Researcher: The target is a glutathione S-transferase C-terminal domain-containing protein from Sphingosinicellaceae.

Target sequence: MNTRRQYPGFALAADARADVRRVEALWEEGLARFGGPWLAGPDWGAADIMFTPVASRFTTYDVALSPAAEGLRQRLMAHPFMAEWCAAAETEGHVLARYER

Starting nanobody, numbered sequentially along the chain: DVQLVESGGGLVNPGGSLRLSCAASGRTYSILLSGWFRQAPGKEREFVVAILSSGTTYDAVSLEGRFTISRDNAKNTVYLQINSLRPEDTAVYYCASLAVDLDDDDRILSYTLYWGQGTLVTVSS

This is the structural model for those sequences.
């Protein structure tokens, strides 16, 4: 079996590097706008859950991030997964509505 | 609001393939990230694959590339192609989409996560 088929290319493509910068900017803006430690503020919620897979990829490929984004990556990777998100997401929907002006 | 409607689940033999669809309607222009999750009986819901609005995909490494996400922007539909199906892939598969609303200065106003109702995939011999 050709081992290349089992090992996708190691380097991030140019499009993937651009997406890293876009995600980094979104994380920085959310953290700055809502005060952290999570993307929508003090409570972990929907945005944090959907970006957890992205944070996992950044961890796997050792992606260099700004200090704020690196902090979020670490917090996302440390947070309990999925089942708690389903319960928190229902609560987070109400929290996000509270912060809409 | 965004509504997500999943389809394509069913009973398949091991080694087979299946394509799931997730049709989005409503304020779909605000969707930044869409993805598929699954939940097997008695287990936690787990991430399968996601796609950014730019087209970049993120997949769970443990799934060995057997799960491929794609998008048809004209139909506002996200697909999950599942290949080389195994009994452990038996689960309810959920589509999810994160909407991000921005103000006129491109500052984040809100995040909203939408879920489909789930579609069951059963792999049996």
């Amino acid at each position: 079996m050709n081992t290349r088929r089992q090992y996708p290319g190691f380097a991030l493509a140019a499009d993937a590097r651009a997406d890293v910068r876009r995600v980094e900017a979104l994380w920085e803006e959310g953290l700055a706008r809502f005060g952290g430690p999570w993307l929508a503020g003090p409570d972990w919620g929907a945005a944090d859950i959907m970006f957890t897979p992205v944070a996992s990829r950044f961890t796997t490929y050792d992606v260099a991030l700004s200090p704020a984004a690196e902090g979020l990556r670490q917090r996302l990777m440390a947070h309990p997964f999925m089942a708690e998100w389903c319960a928190a997401a229902e609560t987070e929907g109400h929290v996000l509505a509270r912060y809409e002006r | 609001d965004v509504q997500l409607v999943e389809s394509g689940g069913g009973l398949v033999n091991p080694g087979g393939s299946l394509r799931l669809s997730c049709a989005a309607s409503g304020r779909t222009y605000s969707i930044l990230l869409s993805g598929w999750f699954r939940q097997a009986p008695g287990k936690e819901r787990e991430f399968v694959v996601a796609i950014l609005s730019s087209g970049t995909t993120y997949d769970a490494v443990s799934l060995e590339g057997r799960f491929t996400i794609s998008r048809d922007n004209a139909k506002n539909t996200v697909y999950l192609q599942i290949n080389s199906l195994r009994p452990e892939d038996t689960a309810v598969y959920y589509c999810a989409s994160l909407a991000v609303d921005l103000d006129d200065d491109d500052r984040i106003l809100s995040y909203t996560l939408y879920w489909g109702q789930g579609t069951l995939v059963t792999v049996s011999s």

Modeller: Every structure and effect here comes from computational prediction, not measurement.

Researcher: The first candidate is Tyr58Phe, in the binder's CDR2, where tyrosine rests against target Val54 and Arg57. What happens?

Modeller: The mutation is computed to be favorable, and this becomes the current lead. Phenylalanine keeps those contacts, while a shift in pose gives binder Phe47 a backbone hydrogen bond with target Trp85. The ring apparently suffices here, without the polar hydroxyl.

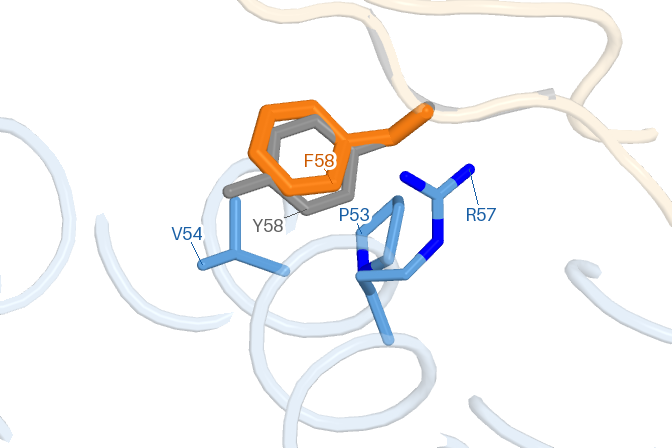
Tyr58Phe beside target Pro53, Val54 and Arg57, with the old side chain gray, the new one orange and target residues blue. Dashes in these pictures mark polar contacts in a single prediction; the text goes by what most predictions agree on, which may be fewer bonds.

Researcher: What about Ala96Lys with Tyr111Arg, in CDR3? Ala96 grazes target Met50, and Tyr111 lies against target Phe34, Leu39, Ala40 and Ala47.

Modeller: The pair is predicted to be strongly deleterious. The binder docks differently, with Lys96 hydrogen bonding to the backbone of target Glu84 and Trp85, and Arg111 forming a salt bridge with Glu84. Charged side chains probably suit the original hydrophobic surface poorly.

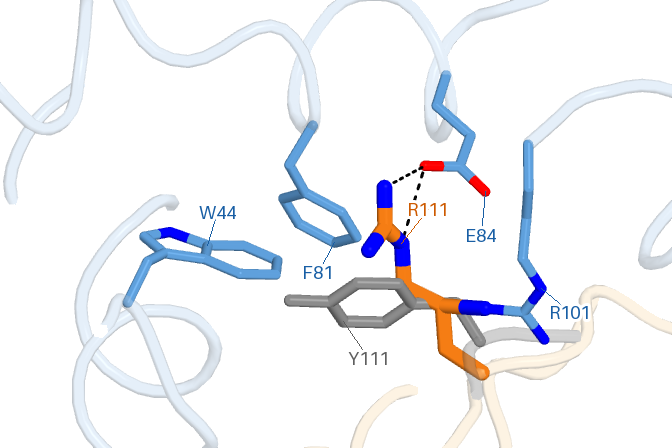
Tyr111Arg with target Trp44, Phe81, Glu84 and Arg101.

Researcher: And Leu33Phe with Tyr111Phe? Leu33, in CDR1, contacts target Met50 and Phe51, while Tyr111 covers the patch around target Leu39.

Modeller: Together they are computed to be highly unfavorable, and no reliable binding mode emerges. Both mutations preserve hydrophobic character, and the old contacts don't explain the loss.

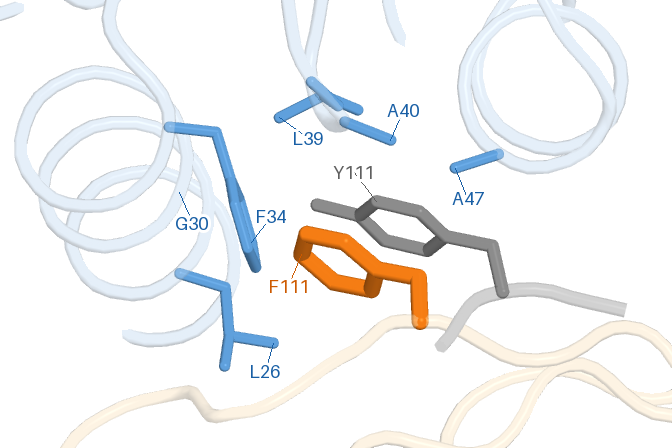
Tyr111Phe near target Phe34, Leu39, Ala40 and Ala47.

Researcher: Next come Leu32Tyr, Leu33Met, Gly35Ser and Ile108Arg. Leu32 touches target Leu26 and Phe51, Leu33 touches Met50 and Phe51, and Gly35 skims Met50. Ile108 meets target Glu29 and Phe34, with a backbone hydrogen bond to Arg33.

Modeller: This set is predicted to be severely deleterious, leaving the binder's placement uncertain. Added bulk and polarity may disrupt the nonpolar packing, but no single mutation can be blamed.

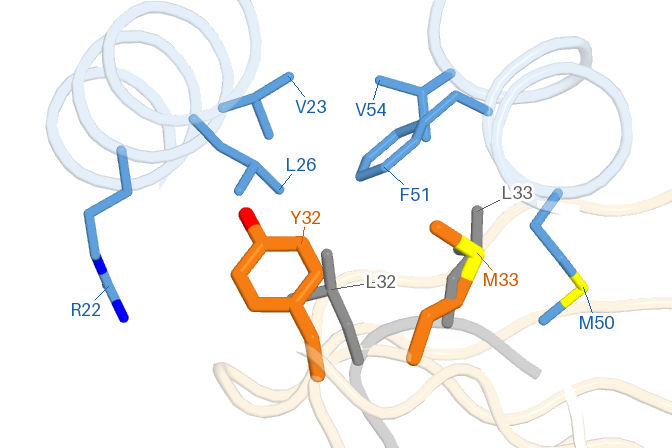
Leu32Tyr and Leu33Met near target Leu26, Met50 and Phe51.

Researcher: How does Ser54Tyr with Ile108Val fare? Ser54 hydrogen bonds to target Asp19, and Ile108 leans on target Glu29 and Phe34.

Modeller: It is predicted to be neutral, so the current lead stays. Tyr54 trades the hydrogen bond for packing against Asp19, and binder Thr56 gains a backbone bond to that residue, perhaps compensating. Valine retains isoleucine's packing partners.

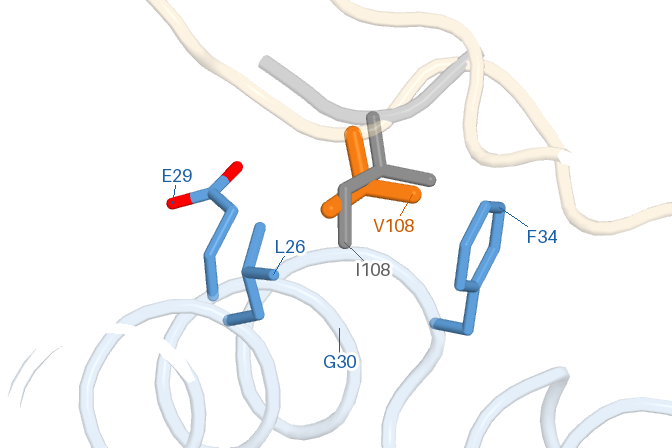
Ile108Val beside target Leu26, Glu29, Gly30 and Phe34.

Researcher: What of Ser110Arg alone? This CDR3 serine has no lasting contact with the target.

Modeller: The computed effect is neutral, and the mutation is not kept. Arginine finds no stable partner either, which probably explains why so different a side chain is tolerated.

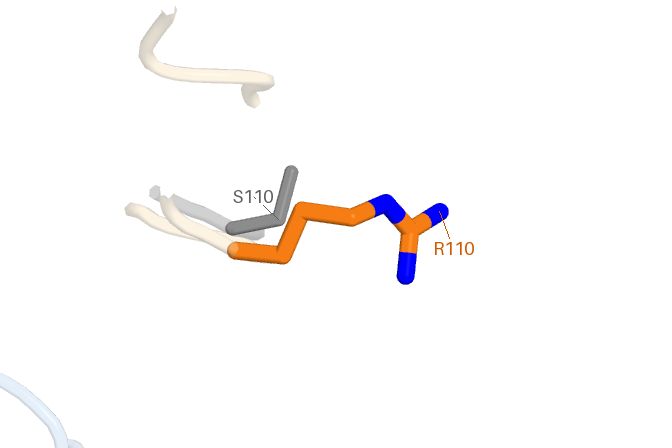
Ser110Arg, with no target residue close enough to show.

Researcher: Consider Thr56Ile, Asp59Val, Tyr111Val and Thr112Gln. Thr56 hydrogen bonds to target Asp19, Asp59 forms a salt bridge with target Arg57, Tyr111 covers its hydrophobic patch, and Thr112 has no regular partner.

Modeller: That combination is computed to be very unfavorable, with no dependable pose. It removes polar partners for Asp19 and Arg57 along with an aromatic ring, and any of these losses could matter.

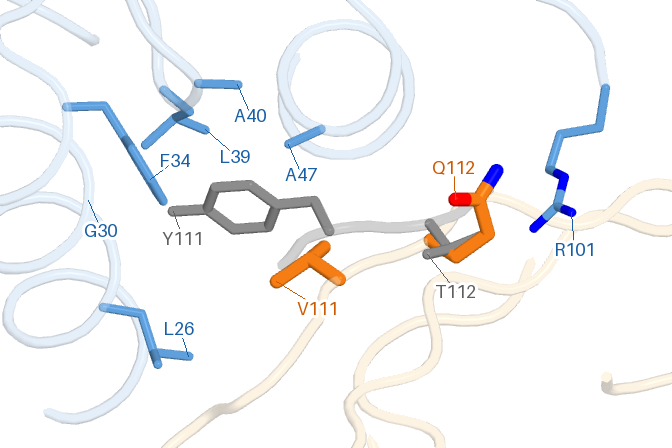
Tyr111Val and Thr112Gln near target Phe34, Leu39, Ala47 and Arg101.

Researcher: And Arg107Ser with Ile108Arg? Binder Arg107 lies against the similarly charged target Arg33, while Ile108 contacts target Glu29 and Phe34.

Modeller: The prediction is strongly deleterious, and the docking is unresolved. Although one positive charge near Arg33 goes, another arrives next door and replaces a hydrophobic contact, which may be the problem.

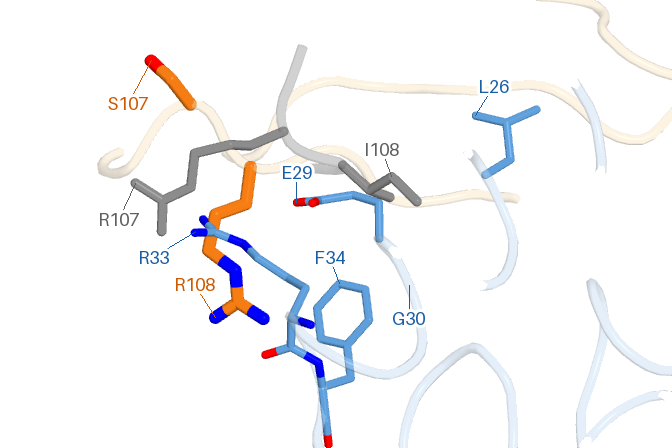
Ile108Arg and Arg107Ser near target Glu29, Arg33 and Phe34.

Researcher: What about Phe58Ala with Tyr114Asn? Phe58 sits on target Val54 and Arg57, and Tyr114, in CDR3, on target Arg101.

Modeller: Removing both rings is computed to be highly unfavorable. Ala58 packs only against target Pro53, and Asn114 makes no persistent contact. The pose shifts, and binder Phe37, Arg45 and Phe47 lose their contacts with target Trp85. The rings may help seat the framework.

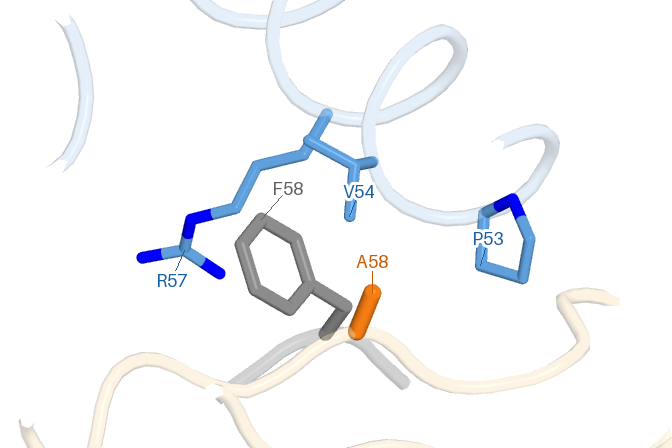
Phe58Ala beside target Pro53, Val54 and Arg57.

Researcher: And Tyr114Leu by itself, at that same contact with target Arg101?

Modeller: It is predicted to be deleterious. Leucine fails to keep the contact, and as the pose moves, binder Leu32 leaves target Phe51, although binder Ala96 settles against target Met50. An aromatic face can stack with arginine, so hydrophobicity alone seems insufficient here.

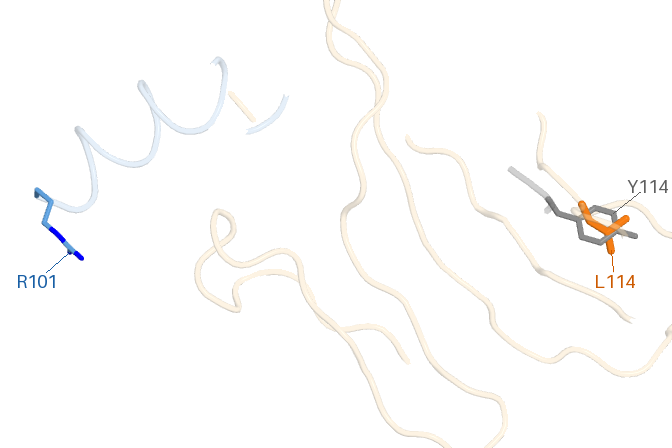
Tyr114Leu near target Arg101.

Researcher: Next is Ser53Asn with Tyr111Ile. Ser53 hydrogen bonds to target Arg22, and Tyr111 spans target Phe34, Leu39, Ala40 and Ala47.

Modeller: These are computed to be very unfavorable. Asn53 only brushes Arg22, and Ile111 keeps Phe34 and Leu39 but misses the alanines. The shifted binder also loses packing on target Phe51 and Trp85. Isoleucine may be too small, though the lost hydrogen bond could contribute.

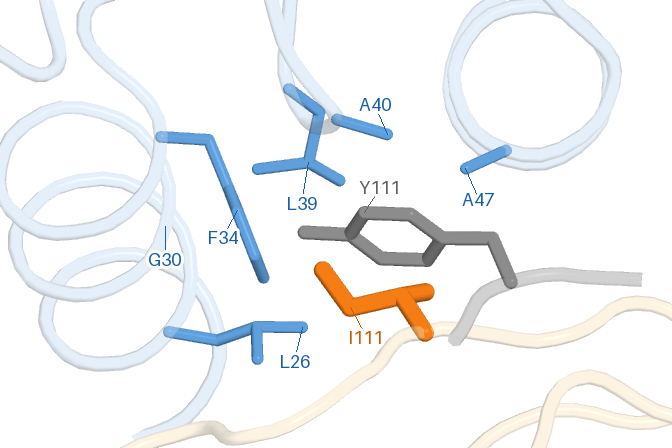
Tyr111Ile among target Phe34, Leu39, Ala40 and Ala47.

Researcher: How about Ala96Leu with Asp106Trp? Ala96 only just reaches target Met50, and Asp106 is similarly marginal at target Glu29.

Modeller: A strongly deleterious effect is predicted, without a trustworthy pose. Such light contacts explain little, but the larger side chains might crowd the interface or reshape CDR3.

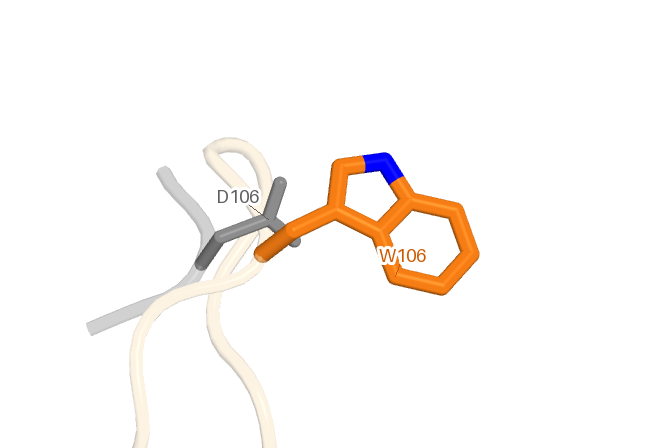
Asp106Trp, with no target residue near enough to draw.

Researcher: Now take Leu98Met, Asp106Asn, Arg107Tyr and Tyr111Val. Leu98 nestles against target Ala47, Met50 and Phe51. Asp106 grazes target Glu29, Arg107 adjoins target Arg33, and Tyr111 covers the Leu39 patch.

Modeller: The group is computed to be severely unfavorable, and no clear docking remains. Shrinking position 111 while altering Leu98 plausibly loosens the hydrophobic center, though the effects cannot be separated.

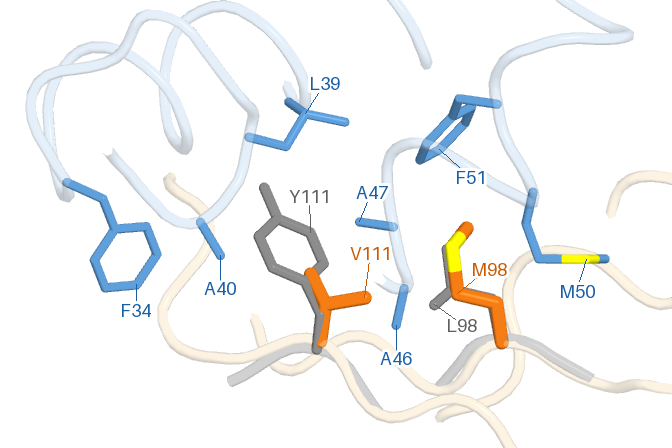
Tyr111Val and Leu98Met near target Leu39, Ala47, Met50 and Phe51.

Researcher: What about Ile108Val with Tyr111Trp? Ile108 touches target Glu29, Arg33 and Phe34, and Tyr111 touches target Phe34, Leu39, Ala40 and Ala47.

Modeller: This candidate is predicted to be beneficial and becomes the current lead. Val108 preserves the earlier contacts. Trp111 gives up Phe34 but extends to target Leu26 and Phe51, and hydrogen bonds to the backbone of Leu39. In the adjusted pose, binder Arg107 no longer sits close to target Arg33. The broad indole, with its hydrogen bond donor, is a plausible cause, although it is not tested without Val108.

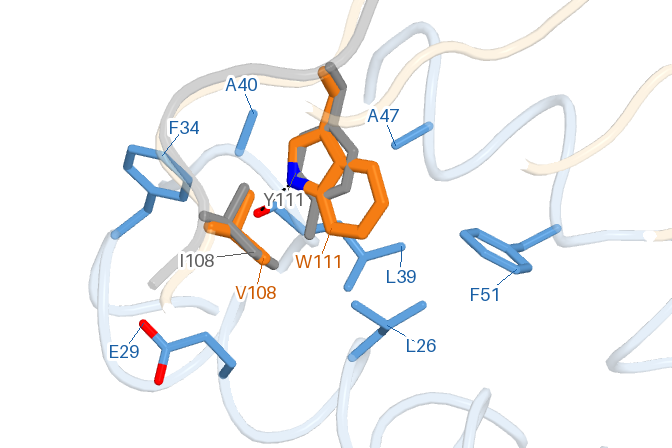
Tyr111Trp and Ile108Val with target Leu26, Glu29, Phe34, Leu39 and Phe51.

Researcher: On that background, what do Leu33Phe and Thr56Asn do? Leu33 contacts target Met50 and Phe51, and Thr56 hydrogen bonds to target Asp19.

Modeller: They are predicted to be neutral and are not carried forward. Phe33 keeps leucine's partners, while Asn56 loses the bond, and other contacts are exchanged as the pose shifts. Phenylalanine can therefore fit at 33 here, so its earlier pairing with Tyr111Phe may have suffered from that partner or the different background.

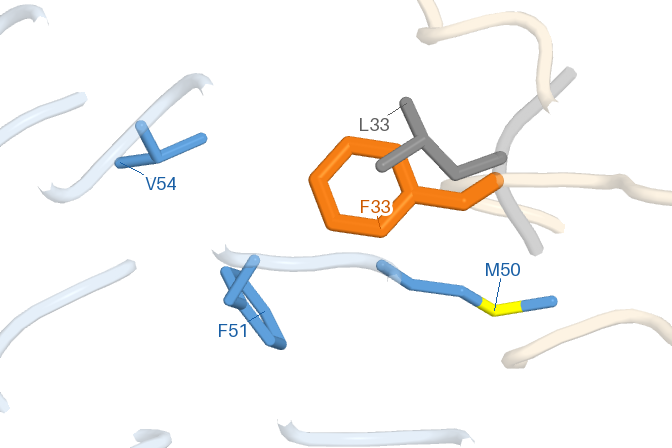
Leu33Phe beside target Met50, Phe51 and Val54.

Researcher: And Leu32Asp with Leu102Lys? Leu32 lies against target Leu26 and Phe51, while Leu102 lightly touches target Arg22 and Leu26.

Modeller: The computed result is highly unfavorable. The pose moves, Asp32 retains Leu26 but loses Phe51, and Lys102 merely skims Leu26. Placing charges against this nonpolar surface probably costs hydration with little in return.

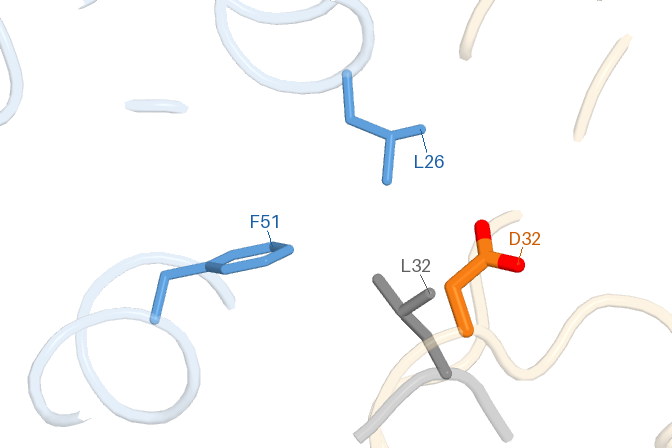
Leu32Asp beside target Leu26 and Phe51.

Researcher: Consider Leu32Phe, Ser54Thr, Val108Tyr and Leu109Ile. Leu32 meets target Leu26 and Phe51, and Ser54 bonds to target Asp19. Val108 contacts target Glu29, Arg33 and Phe34, while Leu109 grazes the latter pair.

Modeller: Overall this is predicted to be deleterious. Phe32 adds target Val23, Thr54 keeps its bond, and Ile109 rests on Phe34. Tyr108, however, loses valine's packing and backbone hydrogen bond in the shifted pose, making its bulk a reasonable suspect.

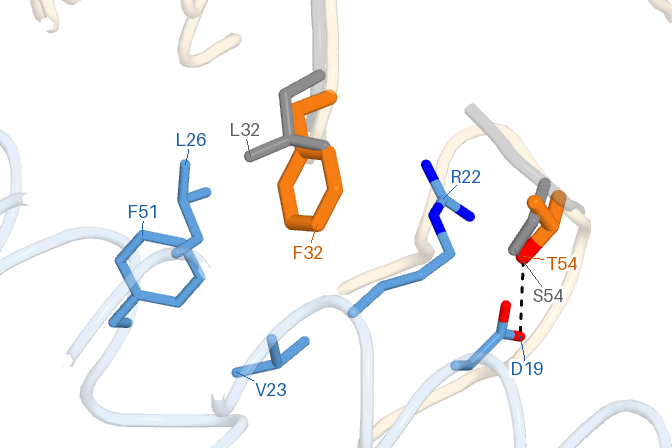
Leu32Phe and Ser54Thr near target Asp19, Val23, Leu26 and Phe51.

Researcher: What of Leu32Arg, Thr56Asn, Leu98Tyr and Leu113Val? The leucines collectively cover target Leu26, Ala46, Ala47, Met50 and Phe51, and Thr56 bonds to target Asp19.

Modeller: This is computed to be strongly unfavorable, with no well-defined pose. Thr56Asn appeared in a neutral candidate, so suspicion falls more on the charge and size changes at the leucines.

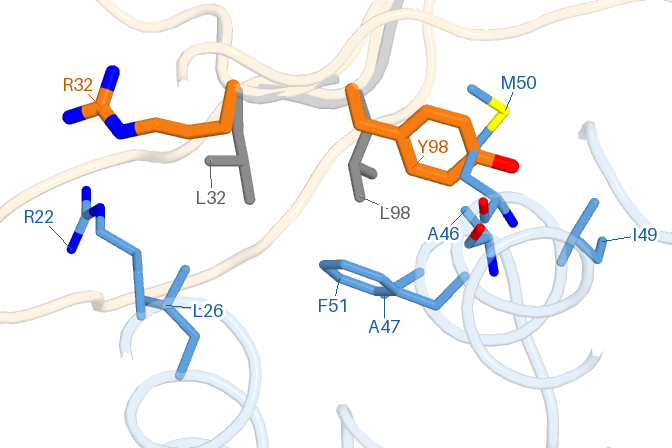
Leu98Tyr and Leu32Arg near target Leu26, Ala47, Met50 and Phe51.

Researcher: And Tyr29Phe, Leu109Ile, Ser110Arg and Thr112Asp? Leu109 brushes target Arg33 and Phe34, and the others have no consistent target contact.

Modeller: The combination is predicted to be beneficial, making it the current lead. Phe29 still has no partner, Ile109 grazes target Glu29, and both Arg110 and Asp112 lie near target Arg33. Those contacts hardly explain the gain, especially with like charges adjacent. The benefit may come through the shifted pose: binder Ser53 bonds to target Asp19, binder Val61 meets target Glu92, and binder Asp106 forms a salt bridge with target Arg22.

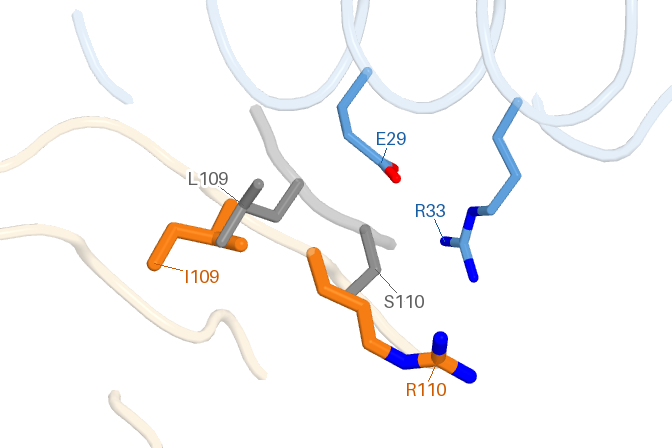
Ser110Arg and Leu109Ile near target Glu29 and Arg33.

Researcher: Which design comes out best overall?

Modeller: That last candidate, which is predicted to be far better than the start and has a confidently modelled interface. It carries Tyr29Phe, Tyr58Phe, Ile108Val, Leu109Ile, Ser110Arg, Tyr111Trp and Thr112Asp.

Final sequence: DVQLVESGGGLVNPGGSLRLSCAASGRTFSILLSGWFRQAPGKEREFVVAILSSGTTFDAVSLEGRFTISRDNAKNTVYLQINSLRPEDTAVYYCASLAVDLDDDDRVIRWDLYWGQGTLVTVSS

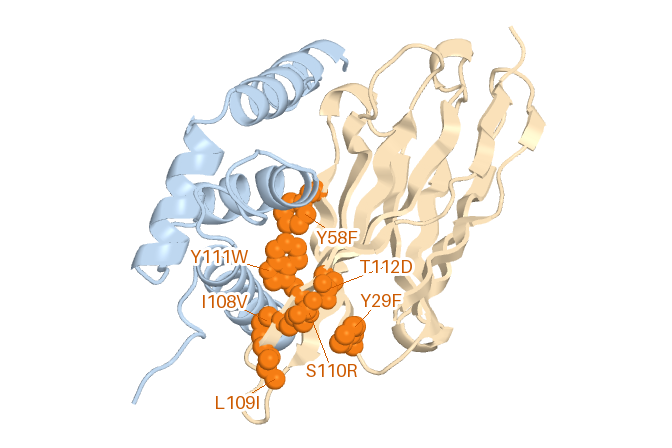
The final complex, with the target pale blue, the binder pale orange and side chains differing from the start as orange spheres.

Researcher: What does this target want from a binder?

Modeller: The predictions favor hydrophobic coverage of target Leu26, Met50 and Phe51 by binder Leu32, Leu33 and Leu98, with framework Phe37 and Phe47 around target Ile49, Pro53 and Trp85. They favor phenylalanine at binder 58, against target Val54 and Arg57, and tyrosine over leucine at 114. At 111 they prefer tryptophan, which ends up packing on target Leu26, Leu39 and Ala47 and hydrogen bonding to Glu29, alongside a compact valine at 108.

Polar partners suit the rim, where binder Ser53 and Ser54 meet target Asp19, and binder Asp106 meets target Arg22. The predictions disfavor candidates with charge at binder 32, bulk at 96, arginine or tyrosine at 108, or smaller side chains at 111, although those warnings all come from combined mutations.